The target is a DUF86 domain-containing protein from Anaerolineae.

Target sequence: MKSNSDYLRDLAAEVDHLKVFTREGKAAFLKDERTQYAVMMAYMRIGEIAKRLPDEWLNAHPEVEWRAIKGFRDVLIHRYDAILPERVWEAIEKLDILKKAVSALLAVHKDDSHSE

Starting binder sequence: SRSQSPSARAFLKGLLDDIEEFGKNEDPDEVIEIVRSVRDAISDDDPELRARARELLERFRARQ

Folding the sequences together gives this model.
Amino acid sequence: MKSNSDYLRDLAAEVDHLKVFTREGKAAFLKDERTQYAVMMAYMRIGEIAKRLPDEWLNAHPEVEWRAIKGFRDVLIHRYDAILPERVWEAIEKLDILKKAVSALLAVHKDDSHSE
Amino acid sequence: SRSQSPSARAFLKGLLDDIEEFGKNEDPDEVIEIVRSVRDAISDDDPELRARARELLERFRARQ
């Protein structure tokens, strides 16, 4: 059974994937359909994890637009193929804010000895 | 207790624009669910953008 700390580590891993996938910048991203799919998949996973994490953890970081992240996941699940790549890049512009918040949450919630 | 940033608002408005466009040729039942998800992500302090989402829902419901 996966703990909240396990989900948080999965979230951090997806954020790290996004950093790698987008390191060559916006112009490269807009030209690279394979990377666009990889980024959209990561955001689907991120939004799903955000729906599972305790609200009190998310509310500790109101600088992250958690509602928008969850809503984006719902759109992507249905029609990732119809969303403009420029729209997806708008989410990437907030990635560093998300990464900082997830790192802070990891530091606070390090104890996951309750794994089964 | 917090209104959304201008960039978050622009992002959510852009999603509604994308949905409006691709929804023209889709089953309205599926599009309605997607619009509801975006509406629920919009701040209560943004009545204009929430009204846009409501108008879109009414349009797709009329096509059911």

All structures and binding effects described here are computed, not measured.

## Variant 1

The binder mutations are L15→F, E30→K and D40→E. In the starting design, which is the first working design, L15 rests against target F72, V75 and R87, E30 meets target H78, and the D40 backbone hydrogen-bonds to target R67. With these swapped in, the binder is predicted to be far weaker. No reliable complex emerges, so the cause cannot be located.

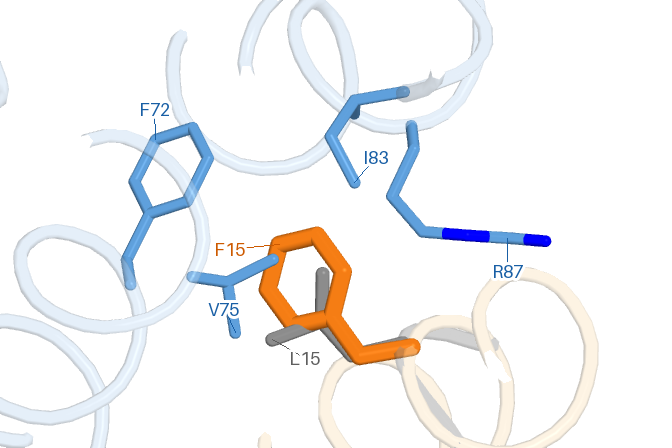
L15→F near target F72, V75, I83 and R87, with the old side chain gray, the new one orange and target residues blue. Throughout, dashed lines are the polar contacts of just the one model drawn; only those that persist from model to model count as bonds in the text.

## Variant 2

L15→Y replaces the same leucine, while V38→W and D44→G alter residues that only graze target V75 and R67, respectively. This form is predicted to grip the target far less tightly. Its placement is uncertain. Two large aromatic rings may crowd the interface, but neither is tested alone.

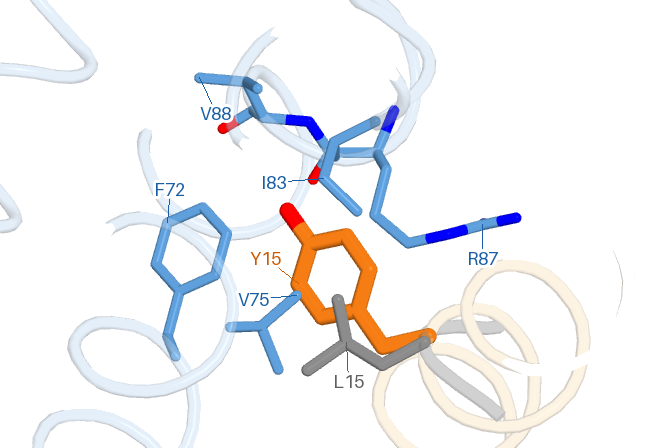
L15→Y, overlaid on the earlier pose, near target F72, V75, I83, R87 and V88.

## Variant 3

This variant combines R2→S, S5→G and G14→F. Binder R2 lies against target P62 and E63, S5 brushes target E65 and K94, and the G14 backbone hydrogen-bonds to target R87. In predicted binding, the working design has a large advantage. No dependable pose is found; one possibility is that a ring at position 14 obstructs the close approach glycine allows.

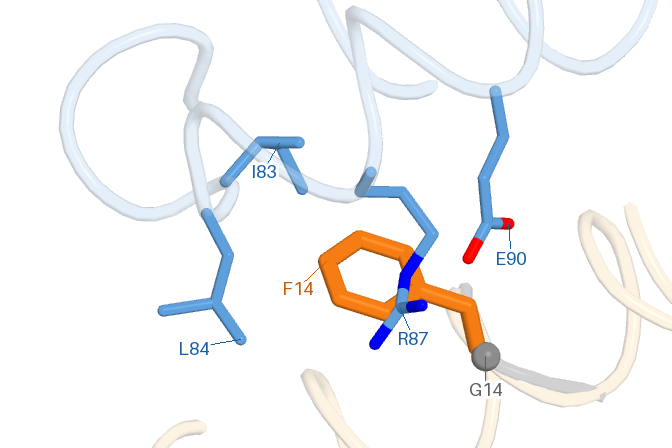
G14→F, overlaid on the earlier pose, near target I83, L84, R87 and E90.

## Variant 4

A8→R and S37→H change an alanine touching target E65 and a serine hydrogen-bonded to target D74. The computed verdict is greatly reduced binding. The binder adopts a different pose, with R8 against target Y37 and H37 hydrogen-bonded to the backbone of target I77 and H78. The original arrangement may lack room for one or both larger side chains.

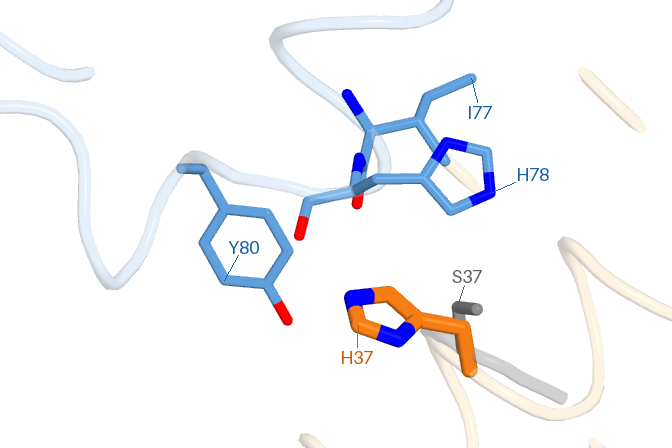
S37→H near target I77, H78 and Y80, with the old binder overlaid on the new pose.

## Variant 5

The mutations are I19→W, E30→L and S37→N. Binder I19 lightly touches target V75, E30 meets target H78, and S37 bonds to target D74. The predicted affinity trails that of the working design by a wide margin. Without a trustworthy pose, contacts offer no explanation.

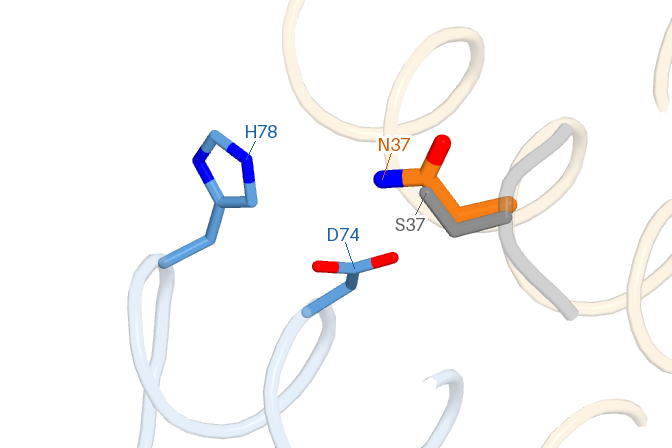
S37→N near target D74 and H78.

## Variant 6

F11→L alone replaces a ring nestled among target F72, R87, E90 and A91. Predicted binding gets much worse. Leucine retains only R87, and a new contact between binder L15 and target I83 does not compensate. This patch appears to need the broad surface of an aromatic ring.

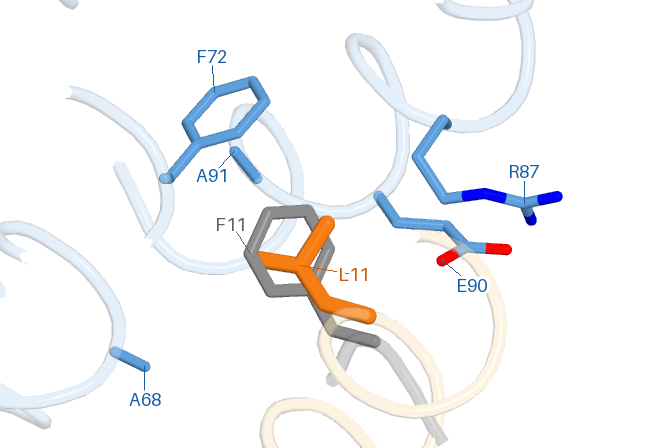
F11→L near target A68, F72, R87, E90 and A91.

## Variant 7

R2→P and Q4→N lie in the binder's N-terminal loop, where R2 contacts target P62 and E63 and Q4 has no steady partner. With both swapped in, the binder is predicted to be stronger, and this becomes the working design.

N4 hydrogen-bonds to target E65, while binder S1 and the P2 backbone bond to target R67. That arginine loses its bonds to the backbone of binder D40 and I42, but also its proximity to the like-charged binder R50. Better loop anchoring and less repulsion may both contribute, and neither mutation can take sole credit.

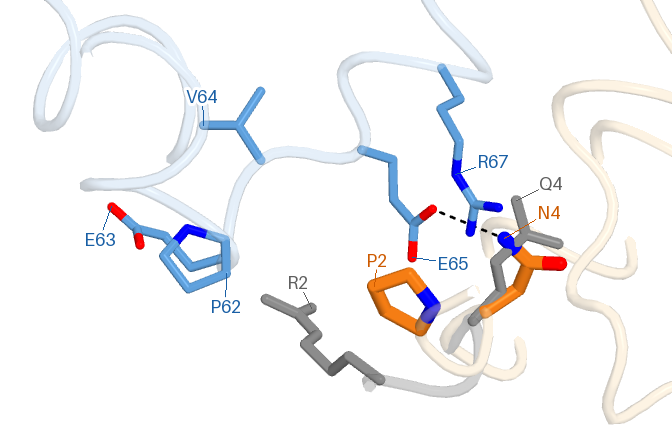
R2→P and Q4→N near target P62, E63, V64, E65 and R67.

## Variant 8

E30→F and I34→R fall in binder helix 2, where E30 now only skims target H78 and I34 contacts target V75 and H78. This form is predicted to hold the target less tightly. F30 finds no stable partner, R34 keeps only V75, and binder F22 loses target R79 while gaining L84. Weaker coverage of H78, or added positive charge near R79, may be responsible.

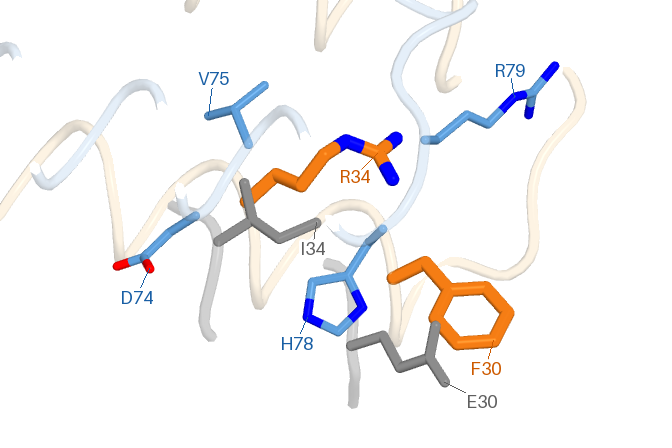
I34→R and E30→F near target D74, V75, H78 and R79.

## Variant 9

A41→S adds a hydroxyl to a helix 2 residue resting against target R67. The predicted advantage goes to the working design. Serine hydrogen-bonds to the R67 backbone, but binder S1 loses its bond to that residue. The exchange may not repay the cost of shielding a polar group from water.

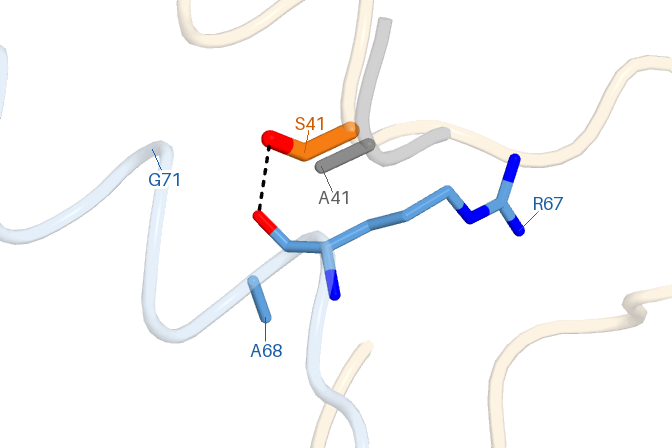
A41→S near target R67, A68 and G71.

## Variant 10

A8→G removes a helix 1 methyl group that touches target E65. The computed verdict is improved binding, and the mutation is carried forward.

G8 scarcely reaches E65, but binder L15 gains target I83, and binder D18 gains a contact with target R87 and a hydrogen bond to the target L84 backbone. Some contacts lapse, including the hydrogen bond from binder S37 to target D74. Removing the methyl may let helix 1 settle more favorably.

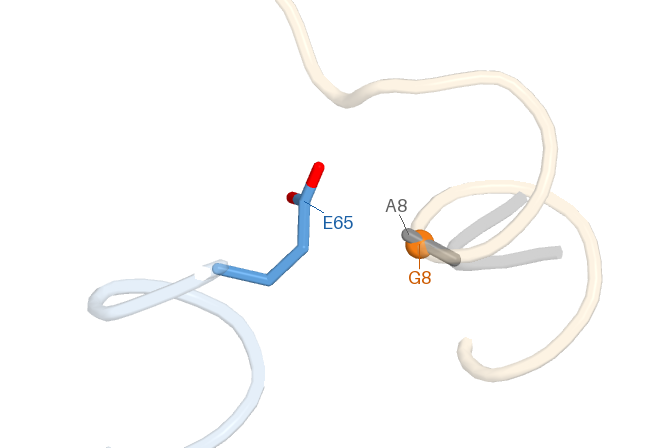
A8→G near target E65.

## Variant 11

I34→L reshapes the side chain that contacts target V75 and H78. The predicted affinity roughly equals that of the working design, which is retained. Leucine keeps both contacts and adds target R79, suggesting that either aliphatic shape fits.

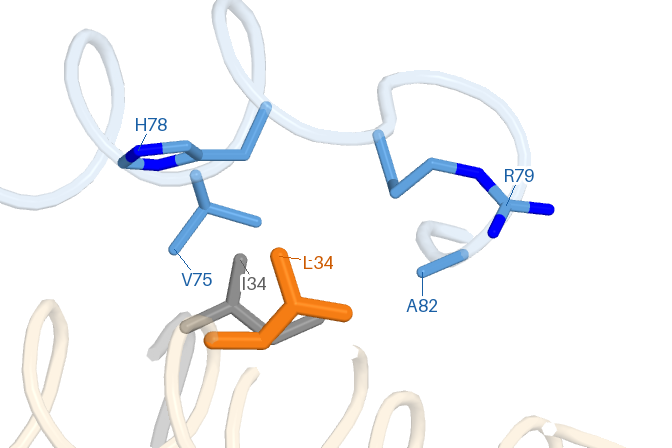
I34→L near target V75, H78, R79 and A82.

## Variant 12

This variant carries L15→V, E26→R and E30→I. Binder L15 contacts target F72, I83 and R87, E26 forms a salt bridge with target R79, and E30 hydrogen-bonds to target H78. Predicted binding gets much worse. No credible pose results. Charge reversal opposite R79 is a plausible cause, although all three mutations could disrupt existing contacts.

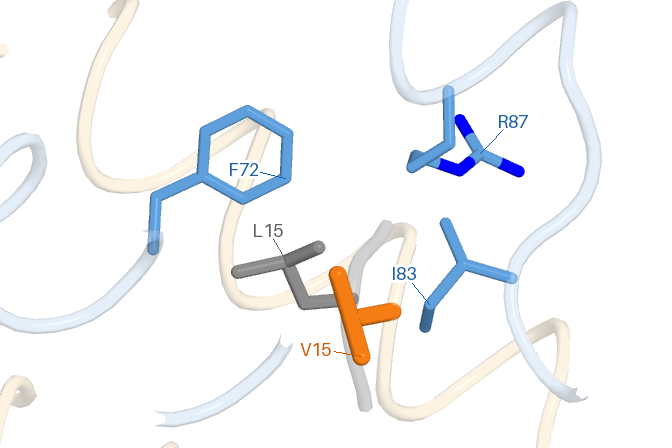
L15→V near target F72, I83 and R87.

## Variant 13

I34→L, at the contact with target V75 and H78, is paired with R36→E, at a position with no lasting target contact. With these swapped in, the binder is predicted to bind much like the working design, which stays. L34 again adds target R79, and E36 remains unengaged, probably explaining why this charge reversal is tolerated.

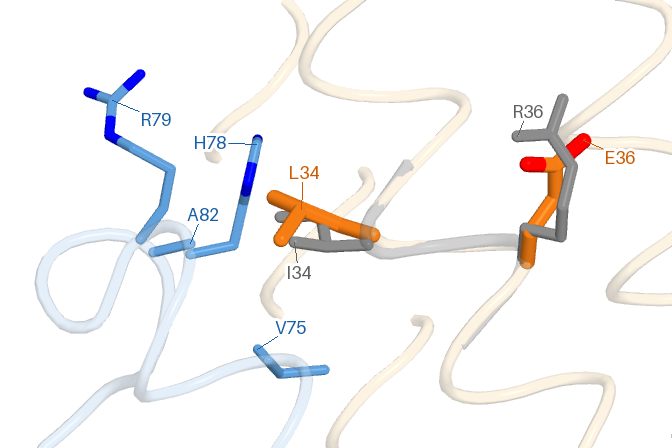
I34→L and R36→E with target V75, H78, R79 and A82.

## Variant 14

I19→V shortens a helix 1 side chain that now rests against target V75. This form is predicted to grip less tightly. Valine makes no steady target contact, so isoleucine's extra carbon appears necessary to reach V75.

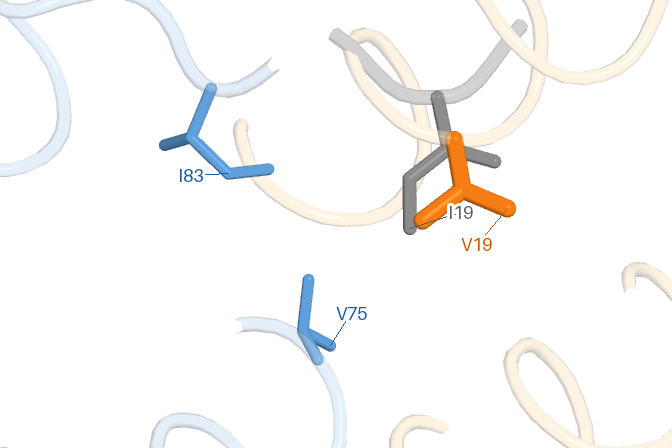
I19→V near target V75 and I83.

## Variant 15

I42→E alters a binder loop residue whose backbone again hydrogen-bonds to target R67 in the working design. The prediction gives the working design a large advantage. Despite its complementary charge, E42 only grazes R67, and the backbone bonds from positions 40 and 42 disappear. Binder S7 gains bonds to target E65 and K94 as S5 loses one to E65. Isoleucine may help hold this loop in shape.

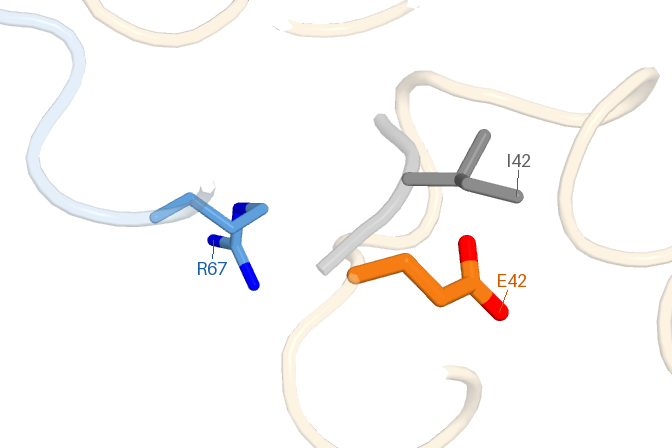
I42→E near target R67.

## Variant 16

I19→F enlarges the side chain that meets target V75. The computed verdict is sharply reduced binding. The ring reaches target V75, A82 and I83, but binder L15 loses target F72 and I83, and binder D18 also loses I83. The added bulk probably pushes its neighbors off the target.

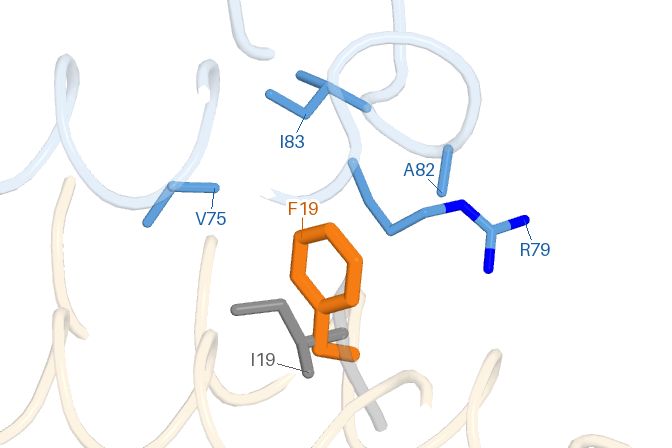
I19→F near target V75, R79, A82 and I83.

## Variant 17

The mutations are A10→R, I34→L and D44→E. Binder A10 and D44 only brush target E90 and R67, respectively, while I34 contacts target V75 and H78. The predicted affinity exceeds that of the working design, and all three are kept.

L34 now meets target D74 and H78, binder F22 gains target V75 and H78, and binder E26 hydrogen-bonds to H78, although a few contacts elsewhere are lost. R10 remains marginal and E44 has no steady partner. Fuller packing around H78 may explain the gain, but I34→L alone was neutral, so the result belongs to the combination.

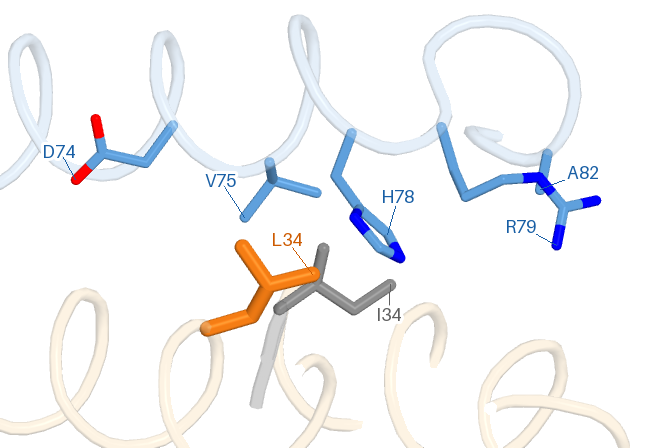
I34→L near target D74, V75, H78, R79 and A82.

## Final design

Variant 17 is the best design overall, carrying R2→P, Q4→N, A8→G, A10→R, I34→L and D44→E. It is predicted to bind far better than the starting design, with a confidently modelled interface.

Final binder sequence: SPSNSPSGRRFLKGLLDDIEEFGKNEDPDEVIELVRSVRDAISEDDPELRARARELLERFRARQ

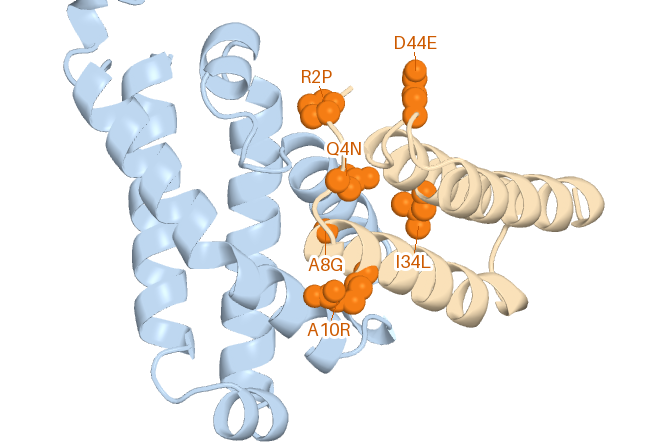
The final complex, with the target pale blue, the binder pale orange and side chains that differ from the start as orange spheres.

## What the predictions favor

The predictions favor a closely fitted hydrophobic face on binder helix 1. Aromatic F11 covers target F72, R87, E90 and A91, L15 meets F72 and R87, and I19 has the right reach for V75. Binder F22 and an aliphatic residue at 34 cover the region around target H78. Glycine is favored at binder position 8, and small residues remain at 14, 37 and 41.

Polar contacts surround this core. Acidic binder D18 and E26 pair with target R87 and R79, E26 and E30 bond to target H78, S37 bonds to target D74, and N4 and S5 bond to target E65.

Single mutations argue against F11→L, A41→S, I42→E and either shrinking or enlarging I19. Replacing L15 or E30, adding bulk at 8, 14 or 37, and reversing the charge at 26 also look unfavorable, though that evidence comes only from combined mutations.